Side-chain replacements in a minibinder against an LA2681-like HEPN domain

The target, an LA2681-like HEPN domain-containing protein from Psychrobacter: MEINECEGKFWNSDSFHYYLESEDTWDVDKYWDLEYSLIKLSKYLNDKNMIEKNLARNIYYLGNSINNLVYAHRSSTVAWTWKFDTYRYSEDDIDYCIDRFNHLMRVLWQAGSYNHEESINFFRENPLFKDI

The starting design, a 71-residue minibinder: MKKLSLAELAVALRKAETLDDRIEVGDLVLQYYDDHPEDLEGPDDVEDDGVTAKDRRRLKKRYVVARGMLR

Predicted starting complex, target first:
Amino acid sequence: MEINECEGKFWNSDSFHYYLESEDTWDVDKYWDLEYSLIKLSKYLNDKNMIEKNLARNIYYLGNSINNLVYAHRSSTVAWTWKFDTYRYSEDDIDYCIDRFNHLMRVLWQAGSYNHEESINFFRENPLFKDI
Amino acid sequence: MKKLSLAELAVALRKAETLDDRIEVGDLVLQYYDDHPEDLEGPDDVEDDGVTAKDRRRLKKRYVVARGMLR
Repeated sequence: MEINECEGKFWNSDSFHYYLESEDTWDVDKYWDLEYSLIKLSKYLNDKNMIEKNLARNIYYLGNSINNLVYAHRSSTVAWTWKFDTYRYSEDDIDYCIDRFNHLMRVLWQAGSYNHEESINFFRENPLFKDI
Repeated sequence: MKKLSLAELAVALRKAETLDDRIEVGDLVLQYYDDHPEDLEGPDDVEDDGVTAKDRRRLKKRYVVARGMLR
């Protein structure tokens, strides 16, 4: 099973992370796309008791990098901030996305849990969830 | 480990579309600011070598992310 599709969705120039890091932009639509990809990954991983090392490495670095960027944005000692679509979204919407992301990163490590469907249903507000 | 100018780092950062590219650029950025700590503390809007203020801010941000992997 090929993981290169996930790696591209994490890091390529169309990704949420690339826009956050390189374009100083919290793009909420791209966030939803990332979240959707991670939900699908969680469902794929749920019936596995082993994870390919490079996939695990990509998941770890994604979580760490996004949280470091959030830290940098909120820190008064780092001269960096991001832009977002203030006509569609508030800062509270962004904070909610951050909370969702960190929860989903924890859910990814659930394996063989009968509670996994309940865990995934938590993310049903994702506009793309119906396609999961 | 190879040493890149700030302009070369800015290009490498813009082209980093894989995890391995990001890690490599991160290591090079750490090396640069270890060798030039005054540039980390300096202004972003310095006009030289084709390095924009935006690129300087991006490189400093990459430094923060790379250093955060060491926390």

The site was mostly helical. It included the target's aromatic W11, H17, Y61 and W80, an acidic stretch at E21, E23 and D24, and polar residues such as N12, S13, N64 and N68. The binder met it mainly through helix 2, the loop before it, and helix 4. All structures and binding outcomes here were computed, and none was measured. Each design was made from the current lead, initially the starting design, and compared with it.

E17Q was flagged as a probable no-op for predicted affinity. In the loop before helix 2, the binder's E17 had rested against target N12 and S13 and hydrogen-bonded to S13. Glutamine kept only the N12 contact, so the charge and that bond appeared dispensable. The starting design remained the current lead.

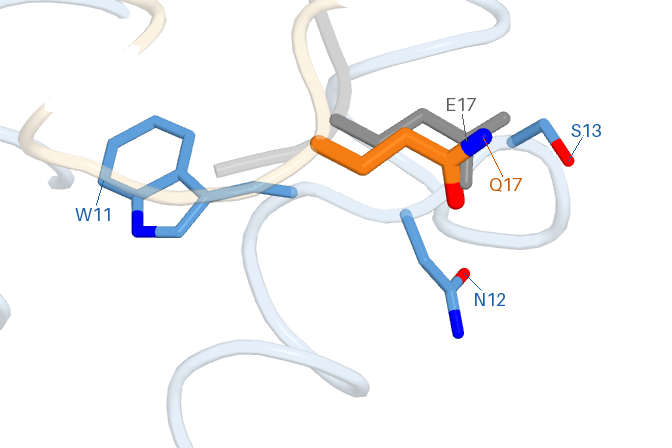
E17Q beside target W11, N12 and S13, with the old side chain in gray, the new one in orange and target residues in blue. Dashes in these pictures mark polar contacts in a single prediction; the text counts only contacts that most of the models share.

The sequence containing R22Y was predicted to bind more tightly. On helix 2, arginine had lain against target W11 and H17 and formed a salt bridge with target E21. Tyrosine gave up the bridge but packed against all three, suggesting that a broad ring suited this partly aromatic surface better than a flexible charged chain. The binder's K61 also gained a hydrogen bond to target H73. This design became the current lead.

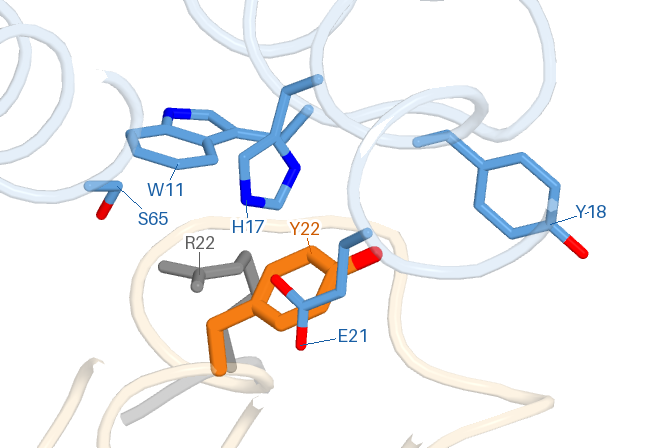
R22Y with target W11, H17, Y18, E21 and S65.

Carrying L19Y+K54E+R58Q, the binder was severely impaired in predicted binding. It could not be placed reliably on the target. The binder's L19, on helix 2, had nestled among target W11, R57, N58 and Y61, where tyrosine may have been too bulky. On helix 4, K54E turned a salt-bridge partner of target E23 into a like charge, and R58Q altered a residue touching target S22. Their separate effects were unresolved.

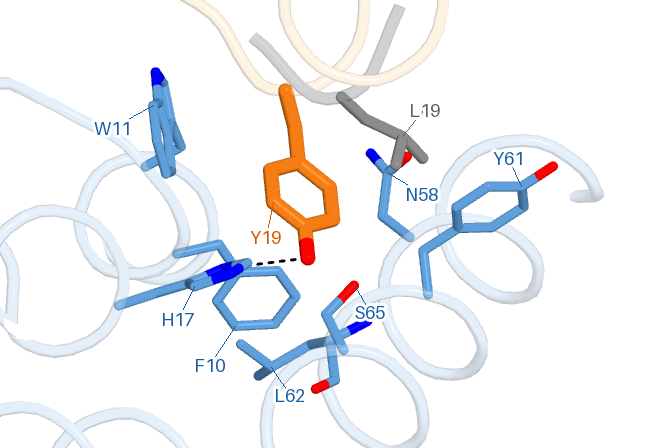
L19Y with target F10, W11, H17, N58, Y61, L62 and S65.

With E17Q installed, now alongside Y22, the model gave an equivalent binder. The binder's E17 had only grazed the target in this background, whereas glutamine packed against target N12 and hydrogen-bonded to the backbone of S13. The bond from binder K61 to target H73 disappeared, and the current lead stayed unchanged.

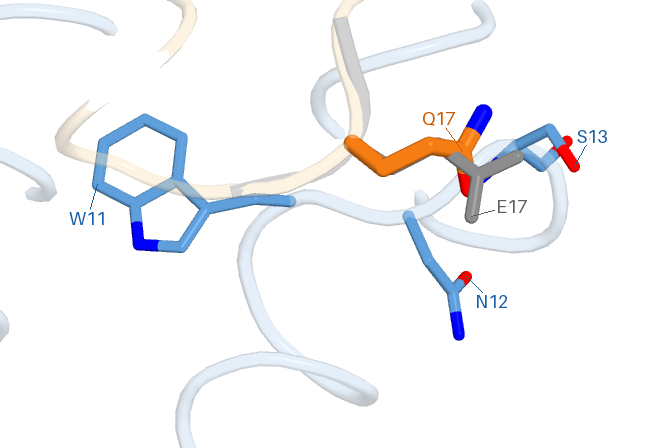
E17Q with target W11, N12 and S13.

The predicted effect of G68A+M69K was weaker binding. On helix 4, alanine brushed target N68 as lightly as glycine had. The binder's M69, however, had packed against target Y61 and S65, and lysine found no lasting contact. Losing a nonpolar side chain from an aromatic surface was the more plausible cause, though it was not tested alone.

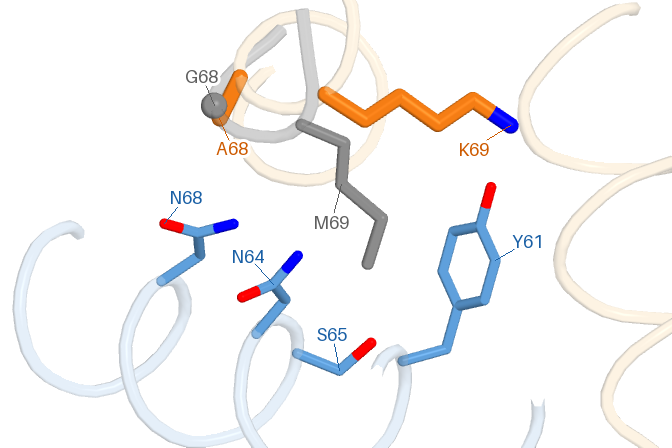
M69K and G68A with target Y61, N64, S65 and N68.

For the Y22L+K61E+R62Y variant, binding was expected to be weaker than the current lead's. Leucine at binder position 22 reached only target W11. On helix 4, K61 had formed a salt bridge with target D24 and hydrogen bonds to H73 and the backbone of L20 and E21. Glutamate lost all of these and brought a negative charge close to target E21, while R62Y removed a salt bridge to that same residue. Any of the three could have contributed.

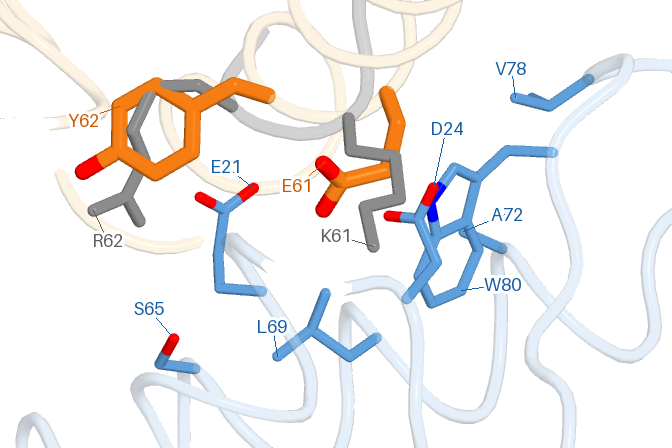
K61E and R62Y with target E21, D24, S65, L69, A72, V78 and W80.

V46A drew a flag for a predicted loss of affinity. Neither valine nor alanine at this binder loop position touched the target consistently. The bond from binder K61 to target H73 was lost, but that had also happened with E17Q at no apparent cost, so the contacts did not explain the result.

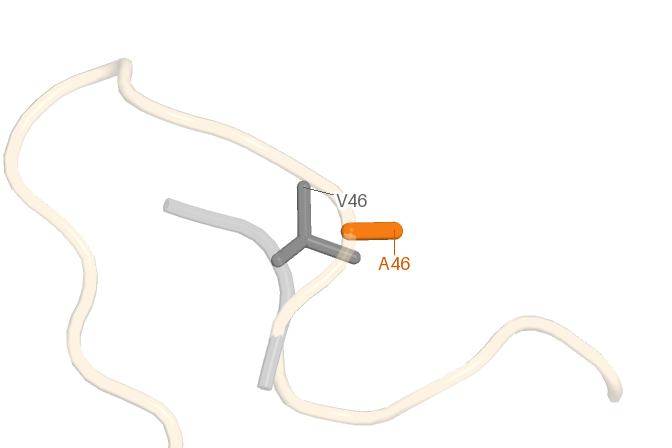
V46A, with no target residue close enough to be drawn.

The sequence containing L19V was modelled as binding more loosely. Valine still touched target W11, N58 and Y61 but no longer reached target R57. The shorter, branched side chain probably filled the space less completely, despite being nonpolar like leucine.

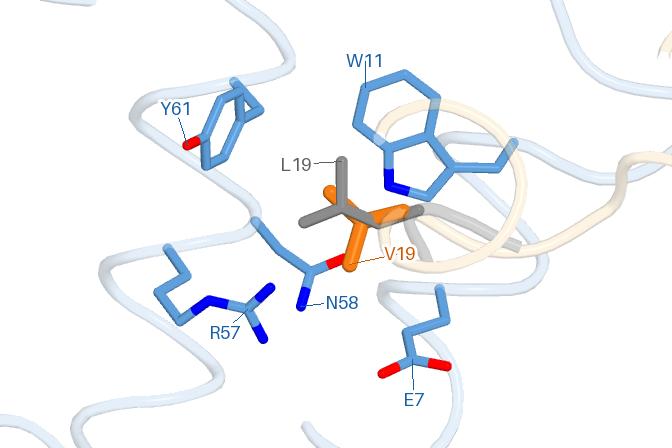
L19V with target E7, W11, R57, N58 and Y61.

Carrying L19H+R58E+G68S, the binder fared far worse in predicted binding. No dependable bound arrangement emerged. Histidine put a polar ring where leucine had packed, and glutamate at binder position 58 added negative charge beside the target's acidic stretch. Both were plausible liabilities, and the effect of serine near target N68 could not be read.

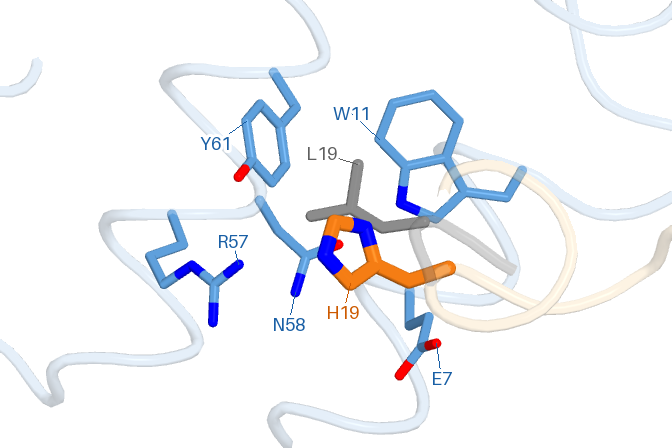
L19H with target E7, W11, R57, N58 and Y61.

With R57E+R58L+R62Q installed, the prediction was an inferior binder. These replacements took three positive charges off helix 4. Glutamate kept the packing of binder R57 against target W80 but sat close to the like-charged D24. Leucine had only glancing contact where R58 had met target S22, and glutamine reduced the R62 salt bridge with target E21 to a hydrogen bond. Together they probably matched the acidic surface less well.

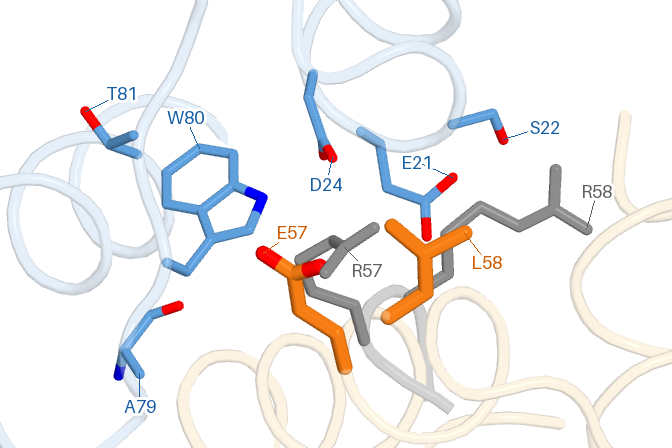
R57E and R58L with target E21, S22, D24, A79, W80 and T81.

The expected effect of E17G+Y22R was to weaken binding. Arginine regained its salt bridge with target E21, while glycine barely reached the target. The binder shifted, and its V65 lost contact with target N68 and L69. This agreed with the earlier preference for tyrosine, although a more flexible loop might also have mattered.

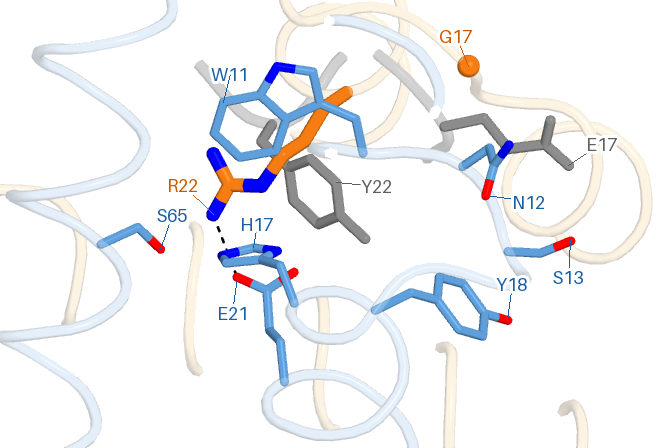
Y22R and E17G with target W11, N12, S13, H17, Y18, E21 and S65.

For the L19H+R57K variant, computed binding was far weaker than the current lead's. The model found no convincing placement. R57K preserved the charge of a binder residue lying against target W80, so suspicion fell mainly on histidine replacing the well-packed leucine.

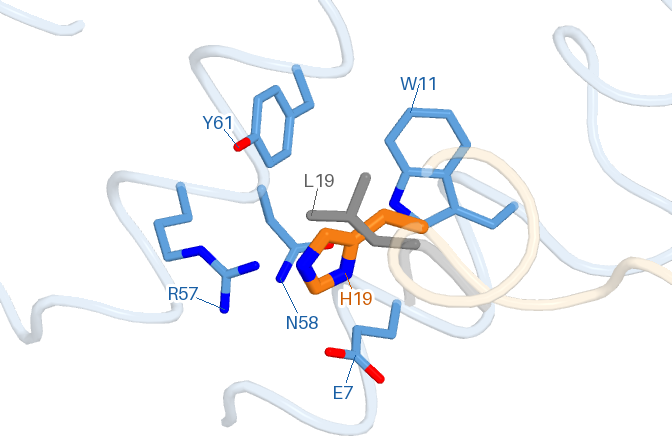
L19H with target E7, W11, R57, N58 and Y61.

L19E+R62A+V65W was flagged for a large predicted loss of affinity. Glutamate kept leucine's neighbors and added a salt bridge to target R57 and a hydrogen bond to N58. Tryptophan kept valine's neighbors and hydrogen-bonded to target S65. However, alanine abandoned target E21, and the binder's K61 lost its hydrogen bonds to the target backbone. The new polar bonds evidently did not compensate, perhaps because burying a carboxylate was costly or tryptophan disturbed the seating of helix 4.

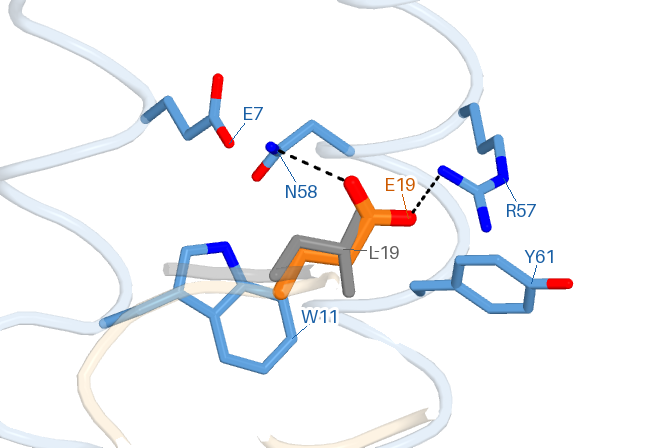
L19E with target E7, W11, R57, N58 and Y61.

The sequence containing L19R was predicted to bind much more loosely. This replacement alone left the binder without a reliable position on the target. A long, positive side chain presumably fitted poorly between target W11 and Y61 and was repelled by target R57.

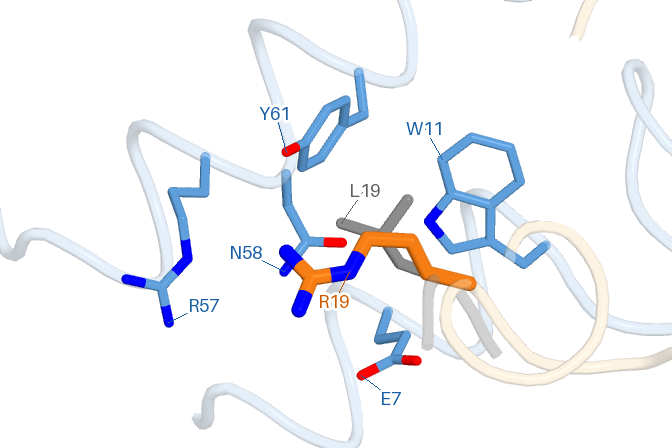
L19R with target E7, W11, R57, N58 and Y61.

Carrying S5T+E17Q+R58A, the binder improved in predicted binding. Binder position 5 stayed away from the target, glutamine again engaged target N12 and the S13 backbone, and alanine largely withdrew from target S22. Nearby, binder K54 and R57 gained packing against target E23 and D24, respectively, and the L19 backbone bonded to target E7, although a few other contacts lapsed. Trimming R58 may have let its neighbors settle, but E17Q alone had been neutral and neither other replacement was isolated. All three entered the current lead.

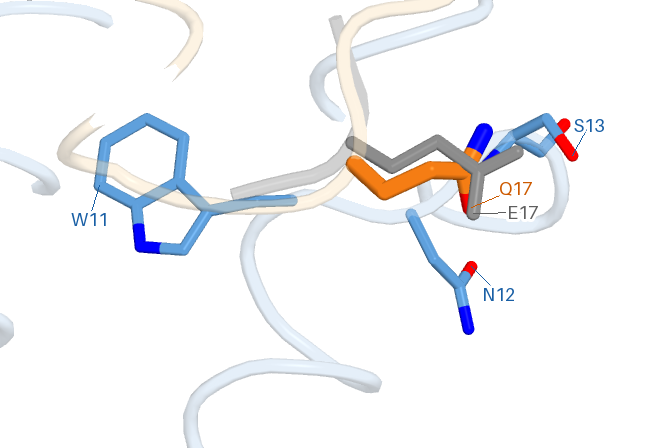
E17Q with target W11, N12 and S13.

With Q17E+K60R+K61L installed, the model indicated an inferior binder. Glutamate made the same contacts as glutamine, and arginine lost the contact between binder K60 and target V78. Leucine retained the packing of K61 against target E21, L69 and W80, but could form neither its salt bridge nor its hydrogen bonds to the target backbone. As with K61E, this suggested that lysine's charged tip mattered.

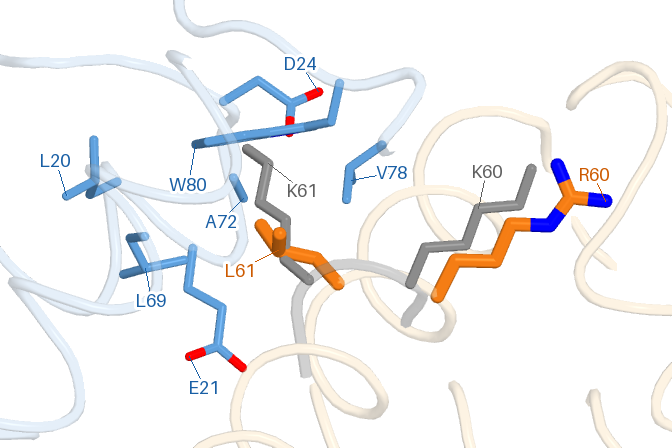
K61L and K60R with target L20, E21, D24, L69, A72, V78 and W80.

The predicted effect of V64I+G68S was stronger binding. On helix 4, valine had touched target A72 and V78, whereas the larger isoleucine packed against target W80. Serine supplied a hydroxyl that hydrogen-bonded to target N64 and N68, which glycine had only skimmed. The binder's D44 and K60 also gained contacts with target W80. Either replacement could have helped, and both were carried into the current lead.

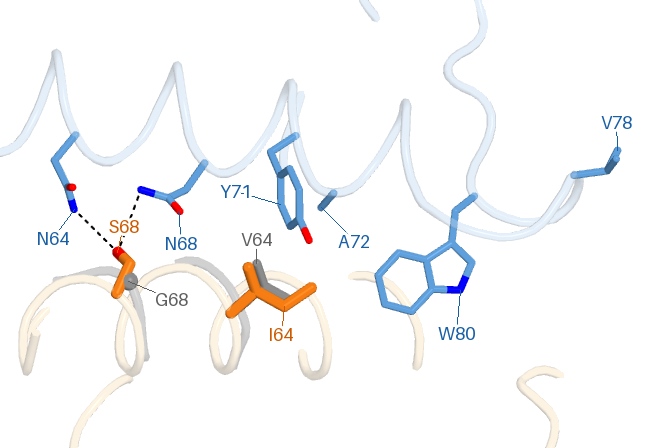
V64I and G68S with target N64, N68, Y71, A72, V78 and W80.

For the D39E+G42A+E47P variant, binding was expected to be on par with the current lead's. These binder positions, in helix 3 and the following loop, made no sustained target contact before or after, consistent with the neutral result. The replacements were not kept.

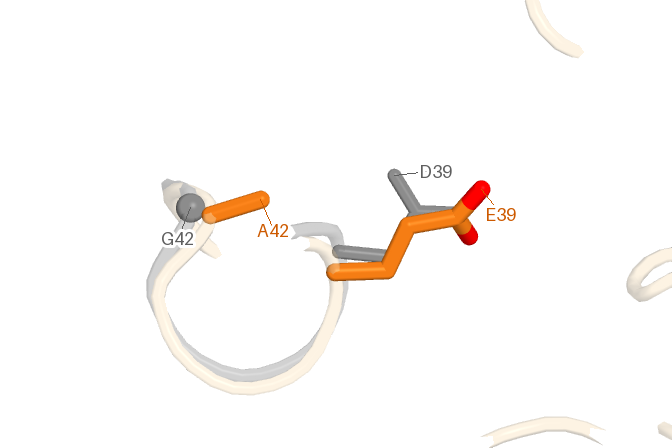
D39E and G42A, with no target residue close enough to be drawn.

The best design overall carried S5T+E17Q+R22Y+R58A+V64I+G68S. It had a confidently modelled interface and was predicted to bind far better than the starting design.

Its sequence: MKKLTLAELAVALRKAQTLDDYIEVGDLVLQYYDDHPEDLEGPDDVEDDGVTAKDRRALKKRYIVARSMLR

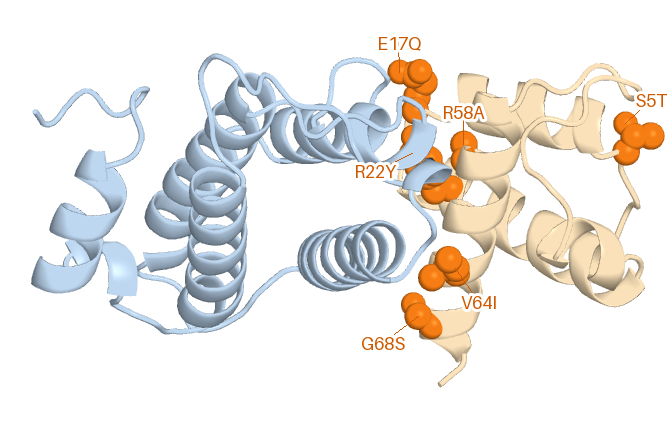
The whole final complex, with the target in pale blue, the binder in pale orange and side chains that differ from the start as orange spheres.

On helix 2, the predictions favored leucine at binder position 19, among target W11, R57, N58 and Y61. Valine fell short, and every design with a charged or aromatic residue there did far worse. They also favored tyrosine at position 22, against target W11 and H17. Binder D20 paired with target R57 and I23 packed against Y61, though neither was varied.

On helix 4, the predictions favored positive charge facing target E21, E23 and D24, from binder K54, R57, R62 and especially K61, which also bonded to the target backbone. Position 58 did not need its arginine. Further along, they favored nonpolar I64 against target W80, a small hydrogen-bonding S68 beside target N64 and N68, and retention of V65 and of M69, which lay against target Y61. These helix 4 preferences all rested on combined replacements. The changes to avoid, by these predictions, were replacing L19, putting acids opposite the target's acidic stretch, and trading good packing for charged contacts.